# Mutating a nanobody against a Bdellovibrionales four helix bundle protein

The nanobody covered a mostly helical surface on its target, a four helix bundle protein from Bdellovibrionales. That surface combined leucine, phenylalanine and alanine side chains with charged arginine, glutamate and lysine.

Target sequence: MIEKFDAFVLAKEFYDKSKYLKLPPFLKDQLLRASSSIALNLAEGSGKRTLEDQRRFYSIAFGSLRECQAILMLENINDPNLIKMADRLGAMLFKLSRSKTEKTDRKQ

Starting nanobody: QVQLQESGGGLVQAGGSLRLSCAASGNISSISVTGWYRQAPGKEREFVASILSAGFIFYADSVKGRFTISRDNAKNTVYLQMNSLKPEDTAVYYCAVNVKRLSIYPEEMDYWGQGTQVTVSS

Predicted complex (target, then binder):
């Protein structure tokens, strides 16, 4: 619960900061769609009843984060705060997409 | 295969309030996002507010604190309560939904209503 809330808050902040980046219009549009997708999928996933459904949405969010990172790299964006936010989001999404039930099943 | 019908638009003085309704019918069980969008003359259609099936709510910065989105599941209706209206809020307001994907961007929404005019006079 707390990890999901922290990830959502960070995703929202990442989206908000992405709005103010100076990028070619086409790439700006793609970045905003990908970054909003992180927050949307975190929110929807957190409301699902099963871990399997939750994981599906968190995996989509993780993919959207990777797309954001690719766009930032293509445009040589060197904003250290934004890059740090993306790295932290990635770590959180990786944990969330690998549910505790999945780890337990692998040990058994 | 979702049909959407907006209502509640009209003319109101600045500082006033309106409540918009978006009634959904058809294959509504698969709706993942319901949102409100607006388009002023000569401008692109823009995001206003959305509510996810999980209950999370998002607002555009320009309306945060003044507009409230809500949902009545028994009536399959989403509302937009608009308070402290400004002339800049004048637009055609549209309701839209996604059924499988999640987006707030107009060009990615699956089904649209016909729109309802909101006019805010000085």
């Amino acid at each position: 619960m707390i990890e999901k809330f922290d990830a959502f808050v960070l995703a929202k902040e990442f989206y908000d900061k992405s709005k103010y980046l100076k990028l070619p219009p086409f790439l700006k549009d793609q970045l905003l769609r990908a970054s909003s997708s992180i927050a949307l999928n975190l929110a929807e996933g957190s409301g699902k009843r099963t871990l399997e459904d939750q994981r599906r949405f968190y995996s989509i969010a993780f993919g959207s984060l990777r797309e954001c990172q690719a766009i930032l790299m293509l445009e040589n964006i060197n904003d250290p705060n934004l890059i740090k936010m993306a790295d932290r989001l990635g770590a959180m999404l990786f944990k969330l997409s690998r549910s505790k039930t999945e780890k337990t099943d692998r040990k058994q | 295969q979702v049909q959407l019908q907006e209502s509640g638009g009209g003319l109101v003085q600045a500082g006033g309030s309106l409540r918009l309704s978006c009634a959904a019918s058809g294959n509504i069980s698969s709706i993942s996002v319901t949102g409100w969008y607006r388009q002023a003359p000569g401008k692109e259609r823009e995001f206003v507010a959305s509510i996810l099936s999980a209950g999370f709510i998002f607002y555009a910065d320009s309306v945060k604190g003044r507009f409230t989105i809500s949902r009545d599941n028994a009536k399959n209706t989403v509302y937009l309560q608009m308070n402290s209206l400004k002339p800049e809020d004048t637009a055609v307001y549209y309701c839209a939904v996604n059924v499988k994907r999640l987006s707030i961007y107009p060009e990615e929404m699956d089904y649209w209503g016909q729109g309802t005019q909101v006019t805010v006079s000085s």

All structures and binding changes described here were computed by a model, not observed in experiments. Numbering runs sequentially along each chain rather than following an antibody scheme, and residues belong to the nanobody unless marked as the target's.

Two binding loops made most of the starting contacts: CDR2 lay over target Phe8, Leu40, Ala43 and Glu44, while CDR3 reached from target Leu32 and Arg33 to target Phe57. Each round mutated the template, meaning the best design so far, and was judged against it.

## Round 1: serine 53 to glutamate, phenylalanine 58 to valine

In CDR2, Ser53 hydrogen-bonded to target Glu44, and Phe58 rested against target Phe8 and Leu40. Predicted affinity was essentially unchanged, so the template stayed. Glu53 formed a salt bridge with target Lys48 but sat near the like-charged target Glu44, while Val58 only grazed target Leu40. Gains and losses may have cancelled.

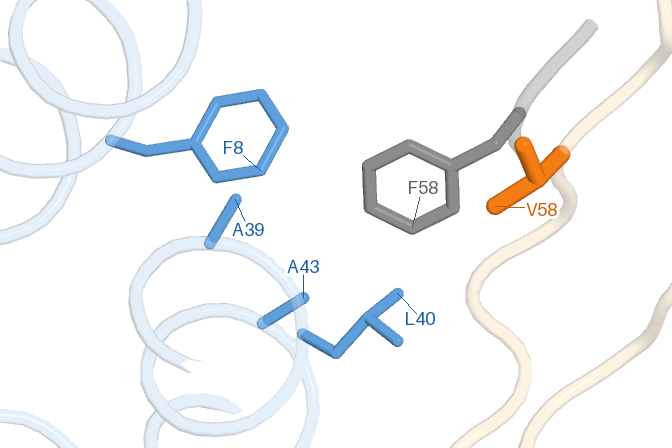
Phenylalanine 58 to valine, with the old side chain gray, the new one orange, and target Phe8, Ala39, Leu40 and Ala43 blue. The close-ups each come from a single predicted structure, whose polar contacts are dashed; a bond that most other predictions lack is treated as absent in the text.

## Round 2: phenylalanine 56 to arginine, leucine 102 to tyrosine

Phe56 in CDR2 touched target Ala43, and Leu102 in CDR3 nestled among target Leu40, Asn41, Glu44 and Phe57. The pair brought a large predicted loss. The nanobody could not be placed reliably, leaving no contacts to interpret, though tyrosine may have been too bulky for the leucine's site.

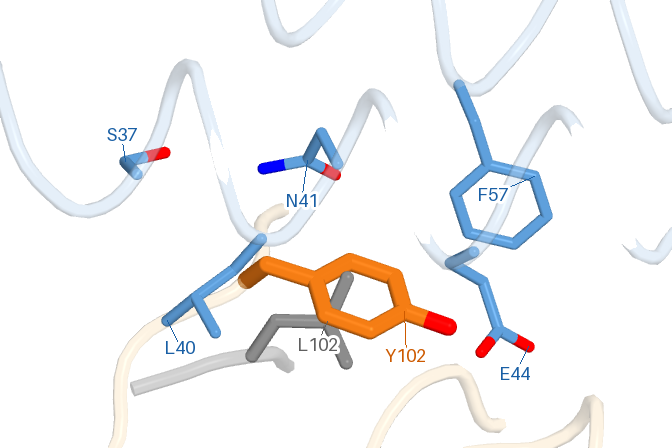
Leucine 102 to tyrosine, among target Leu40, Asn41, Glu44 and Phe57.

## Round 3: phenylalanine 56 to leucine, tyrosine 105 to arginine

Phe56 lay on target Ala43, while Tyr105 in CDR3 leaned against target Leu32 and Arg33 and hydrogen-bonded to that leucine's backbone. Predicted affinity was far lower, with no trustworthy binding geometry. An arginine at 105 would plausibly be repelled by target Arg33.

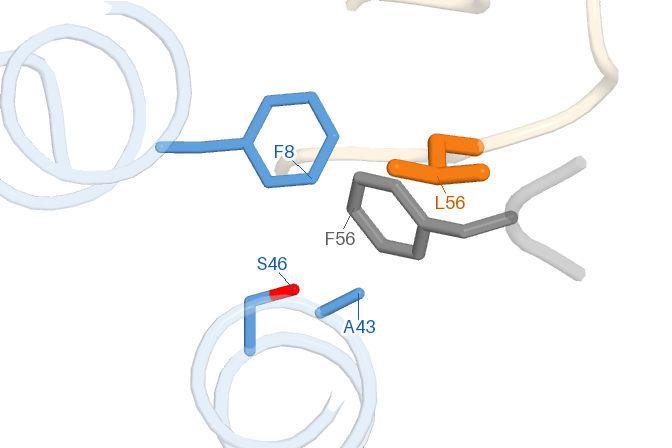
Phenylalanine 56 to leucine, near target Phe8, Ala43 and Ser46.

## Round 4: serine 53 to glutamate, valine 99 to leucine

Ser53 had its hydrogen bond to target Glu44, whereas Val99 in CDR3 made no lasting contact. The variant was predicted to bind more tightly and became the template. Glu53 again paired with target Lys48, and Ala54 settled against target Gly47. The salt bridge may have paid off with Phe58 retained, or Leu99, still off the interface, may have helped shape its loop.

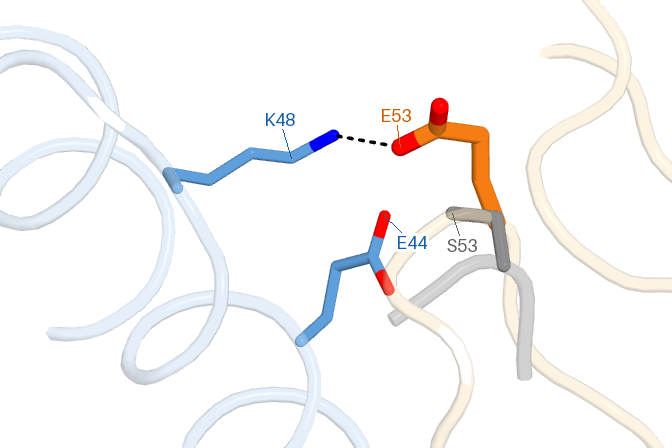
Serine 53 to glutamate, beside target Glu44 and Lys48.

## Round 5: leucine 52 to tyrosine, isoleucine 104 to aspartate

Leu52 in CDR2 and Ile104 in CDR3 both pressed on target Leu40, with Leu52 also meeting target Glu44. Predicted affinity fell sharply, and the complex could not be modelled with confidence. Crowding by tyrosine or a charge beside the nonpolar target leucine could have been responsible.

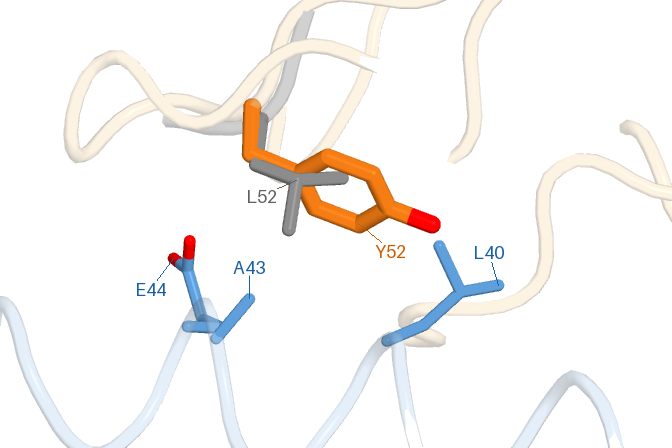
Leucine 52 to tyrosine, overlaid on the template's pose with target Leu40, Ala43 and Glu44.

## Round 6: isoleucine 104 to asparagine, glutamate 107 to tryptophan

Ile104 touched target Leu40, and Glu107 in CDR3 formed a salt bridge with target Arg33, despite lying near target Asp29. A large predicted loss followed, with the nanobody's position left uncertain. Giving up a hydrophobic contact and a charge pair together probably cost too much.

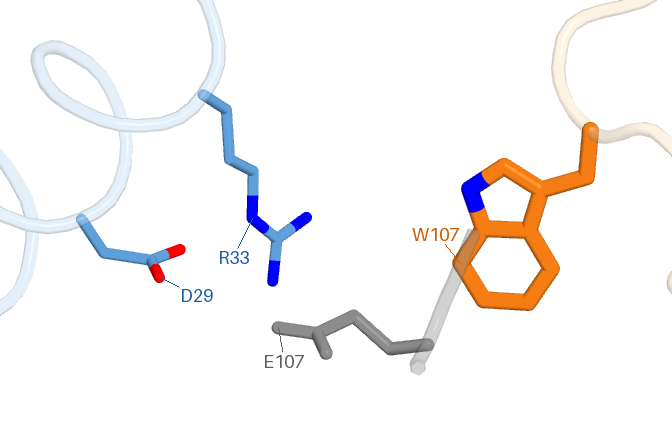
Glutamate 107 to tryptophan, overlaid on the template's pose with target Asp29 and Arg33.

## Round 7: glutamate 53 to asparagine, tyrosine 105 to serine

Glu53 paired with target Lys48. Tyr105 held its contacts with target Leu32 and Arg33 and, in this template, also hydrogen-bonded to target Tyr15. The variant was predicted to bind far more weakly. No dependable structure emerged, but serine presumably could not replace the ring's packing, nor asparagine the charge.

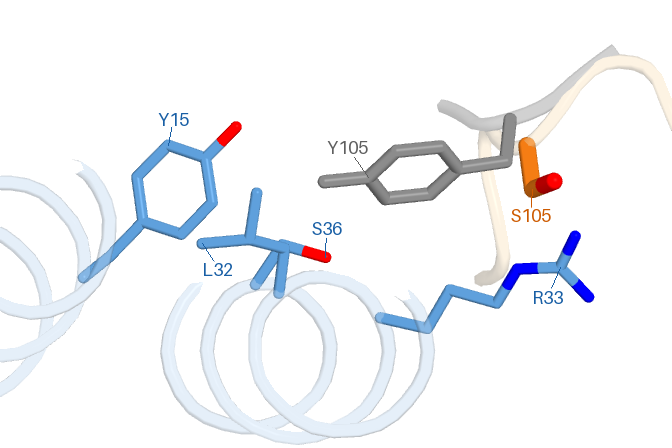
Tyrosine 105 to serine, overlaid on the template's pose with target Tyr15, Leu32 and Arg33.

## Round 8: phenylalanine 58 to tryptophan, serine 103 to tryptophan

Phe58 covered target Phe8 and Leu40, while Ser103 in CDR3 merely brushed the latter. Predicted affinity was much lower, and no convincing arrangement was found. There may have been too little room for two bulky rings around target Leu40.

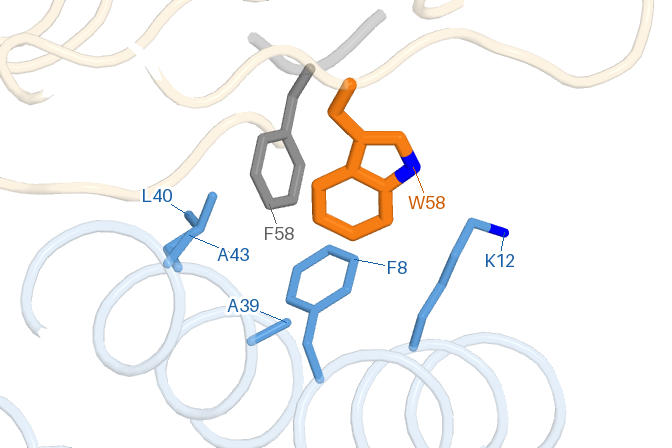
Phenylalanine 58 to tryptophan, near target Phe8, Lys12, Leu40 and Ala43.

## Round 9: valine 33 to isoleucine, tyrosine 105 to phenylalanine

Val33 in CDR1 had no stable contact, whereas Tyr105 hydrogen-bonded to target Tyr15 and the backbone of target Leu32. The result was a predicted gain, and both mutations were carried forward. Phe105 lost those bonds but still packed against target Leu32 and Arg33, suggesting that the ring mattered more than the hydroxyl, which must shed water to be buried. Ile33 stayed off the interface but may have contributed indirectly.

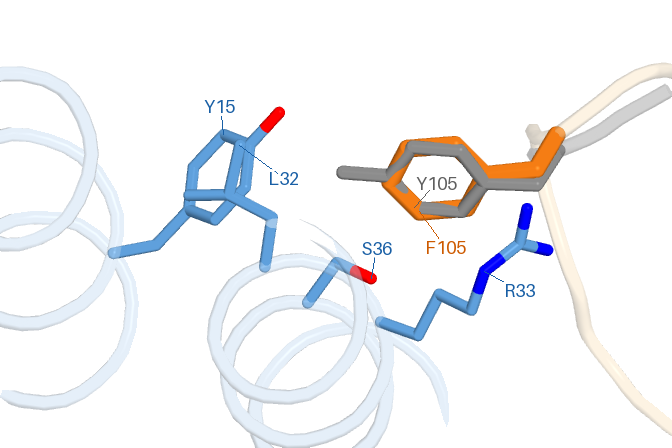
Tyrosine 105 to phenylalanine, beside target Tyr15, Leu32, Arg33 and Ser36.

## Round 10: glutamate 53 to lysine, phenylalanine 105 to tyrosine

Glu53 sat near target Glu44 and Lys48, and Phe105 against target Leu32 and Arg33. Predicted affinity was lower. Tyr105 kept the ring's contacts, but Lys53 lost the salt bridge and scarcely reached target Glu44. Packing also disappeared between Ala54 and target Gly47, and between Glu108 and target Arg33. Reversing the charge apparently sacrificed one partner without winning another.

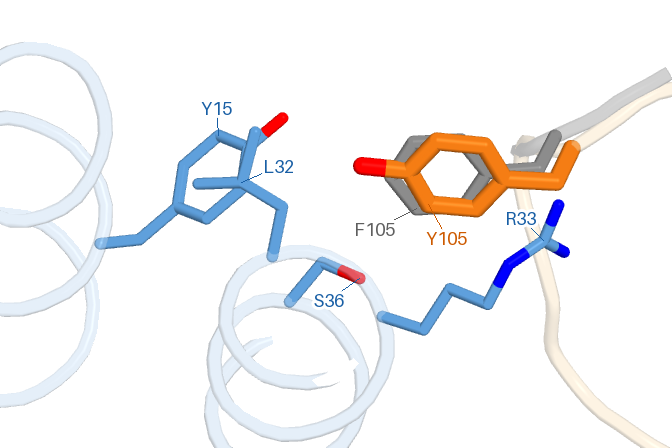
Phenylalanine 105 to tyrosine, near target Tyr15, Leu32, Arg33 and Ser36.

## Round 11: leucine 102 to arginine, phenylalanine 105 to tyrosine

Leu102 occupied the site around target Leu40 and Phe57, while Phe105 met target Leu32 and Arg33. The predicted loss was large, and the binding mode unresolved. Arginine was probably too long and polar for position 102, even with target Glu44 nearby.

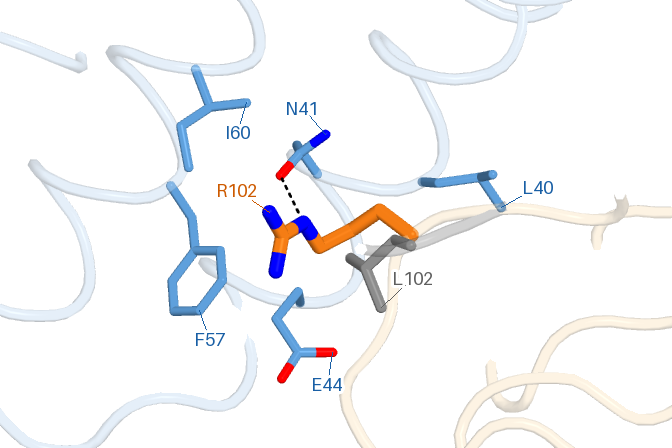
Leucine 102 to arginine, among target Leu40, Asn41, Glu44, Phe57 and Ile60.

## Round 12: phenylalanine 56 to aspartate, phenylalanine 58 to isoleucine

Phe56 contacted target Ala43, and Phe58 spanned target Phe8 and Leu40. This variant was predicted to bind more weakly. Asp56 still met target Ala43, and Ile58 kept only target Leu40. Placing a charge against a nonpolar patch while removing both rings likely explained the decline.

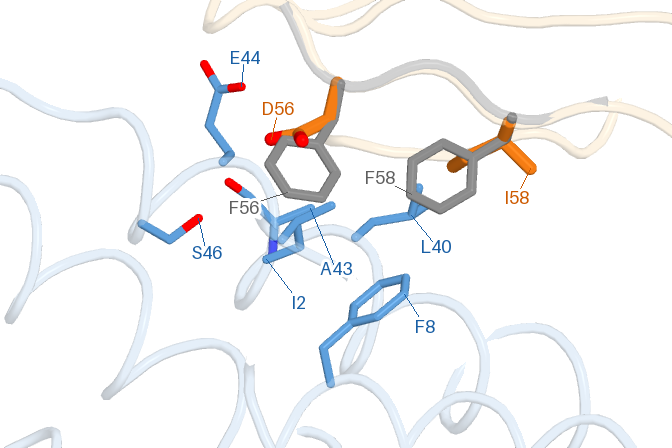
Phenylalanine 56 to aspartate and phenylalanine 58 to isoleucine, near target Phe8, Leu40 and Ala43.

## Round 13: serine 32 to leucine, phenylalanine 58 to valine

Ser32 in CDR1 only skimmed target Glu44, while Phe58 lay on target Phe8 and Leu40. Predicted affinity was higher, making this the new template. The nanobody's Leu32 now packed against target Phe57. Val58 hardly reached target Leu40, Ile104 stopped packing there, and Leu52 lost a contact with target Ala43. The added hydrophobic contact probably outweighed these losses, although neither mutation was tested alone.

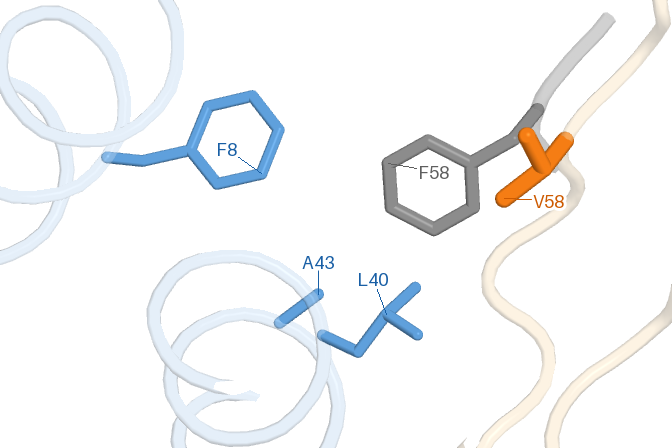
Phenylalanine 58 to valine, beside target Phe8, Leu40 and Ala43.

## Round 14: leucine 32 to glycine, phenylalanine 105 to tyrosine

The nanobody's Leu32 rested on target Phe57, and Phe105 on target Leu32 and Arg33. Predicted affinity dropped steeply. Gly32 lost the contact with target Phe57. A hydrogen bond from Tyr105 to target Tyr15 and a new salt bridge from Arg101 to target Glu67 did not compensate, which suggested that the leucine's packing was valuable.

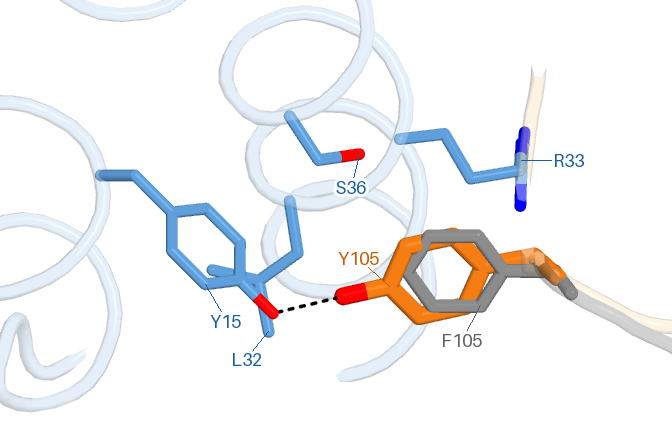
Phenylalanine 105 to tyrosine, with target Tyr15, Leu32, Arg33 and Ser36.

## Round 15: alanine 54 to serine, phenylalanine 105 to proline

Ala54 in CDR2 fitted against target Glu44 and Gly47, with a backbone hydrogen bond to the glutamate. Phe105 covered target Leu32 and Arg33. Much weaker binding was predicted, without a credible placement. Proline removed the aromatic ring and may have distorted CDR3, so serine's own effect remained unknown.

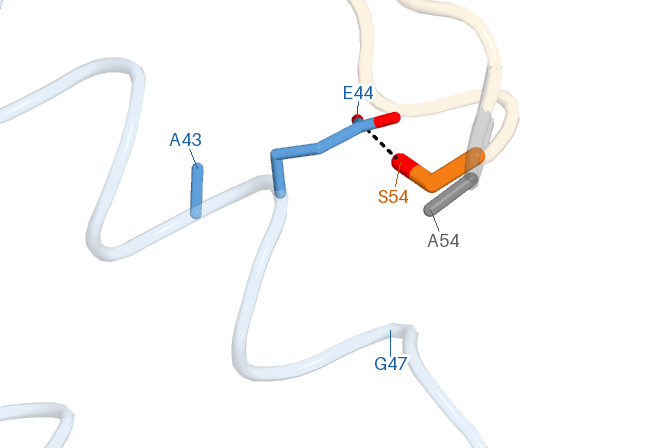
Alanine 54 to serine, beside target Ala43, Glu44 and Gly47.

## Round 16: glutamate 53 to proline, leucine 102 to threonine

Glu53 bridged to target Lys48, and Leu102 contacted target Leu40, Asn41, Glu44 and Phe57. The mutations produced a large predicted loss. The nanobody shifted, with Pro53 against target Ala43 and Glu44 and Thr102 keeping only the latter. Leu52 and Ala54 found other contacts but lost target Glu44, including the backbone hydrogen bond. Both loops seemed to have lost their anchors.

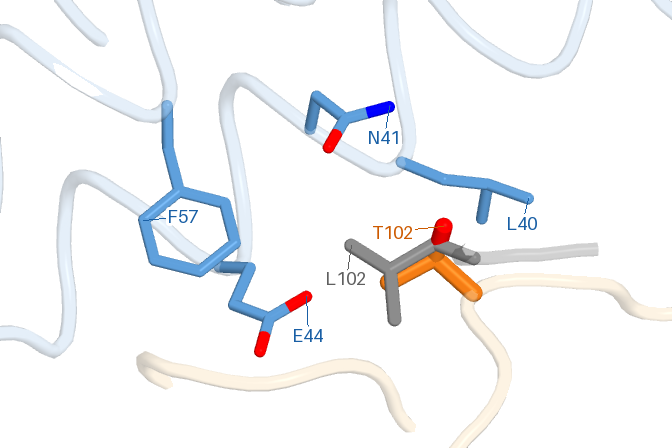
Leucine 102 to threonine, among target Leu40, Asn41, Glu44 and Phe57.

## Round 17: leucine 102 to threonine, glutamate 107 to glutamine

Leu102 filled the same site, and Glu107 paired with target Arg33. Predicted affinity was far lower. Thr102 retained target Leu40 and hydrogen-bonded to target Asn41, but no longer packed against target Glu44 or Phe57. Gln107 just grazed target Asp29. The new hydrogen bond apparently could not repay the lost packing and salt bridge.

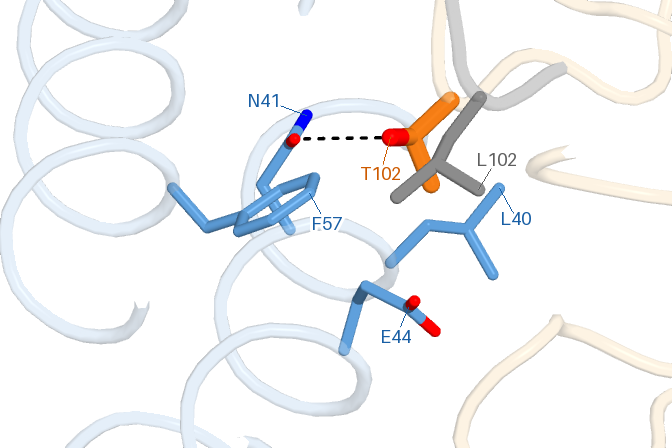
Leucine 102 to threonine, with target Leu40, Asn41, Glu44 and Phe57.

## The resulting nanobody

The best design came from round 13 and was predicted to bind far more tightly than the start. It carried serine 32 to leucine, valine 33 to isoleucine, serine 53 to glutamate, phenylalanine 58 to valine, valine 99 to leucine and tyrosine 105 to phenylalanine.

Final nanobody: QVQLQESGGGLVQAGGSLRLSCAASGNISSILITGWYRQAPGKEREFVASILEAGFIVYADSVKGRFTISRDNAKNTVYLQMNSLKPEDTAVYYCAVNLKRLSIFPEEMDYWGQGTQVTVSS

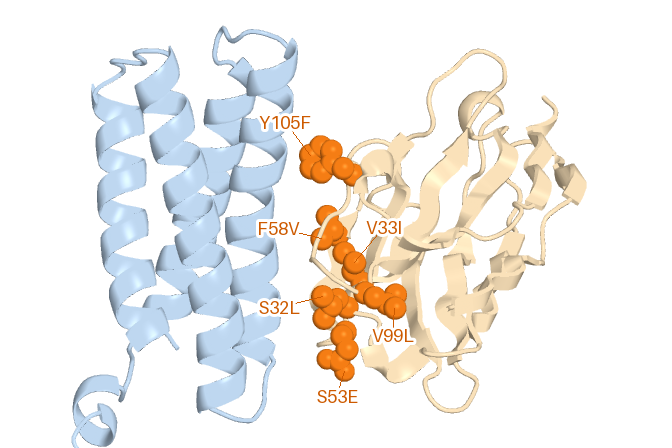
The final complex, with the target pale blue, the nanobody pale orange and side chains that differ from the start as orange spheres.

## What this target wants from a binder

Because mutations came in pairs, preferences at single positions remained inferences. The predictions favored well-fitted hydrophobic side chains: leucines at 52 and 102 against target Leu40, another at 32 joining Leu102 on target Phe57, and phenylalanines at 56, over target Phe8 and Ala43, and at 105, against target Leu32 and Arg33. Position 58 tolerated the smaller valine alongside leucine at 32.

Around that packing, they favored glutamates at 53 for target Lys48 and at 107 and 108 for target Arg33, with the small Ala54 keeping its backbone hydrogen bond to target Glu44.

They disfavored variants that put charges on nonpolar patches, crowded target Leu40 with larger rings, replaced Leu102, removed the aromatic ring at 105 or gave up the salt bridges at 53 and 107. Added hydrogen bonds did not rescue predicted affinity when hydrophobic packing was lost.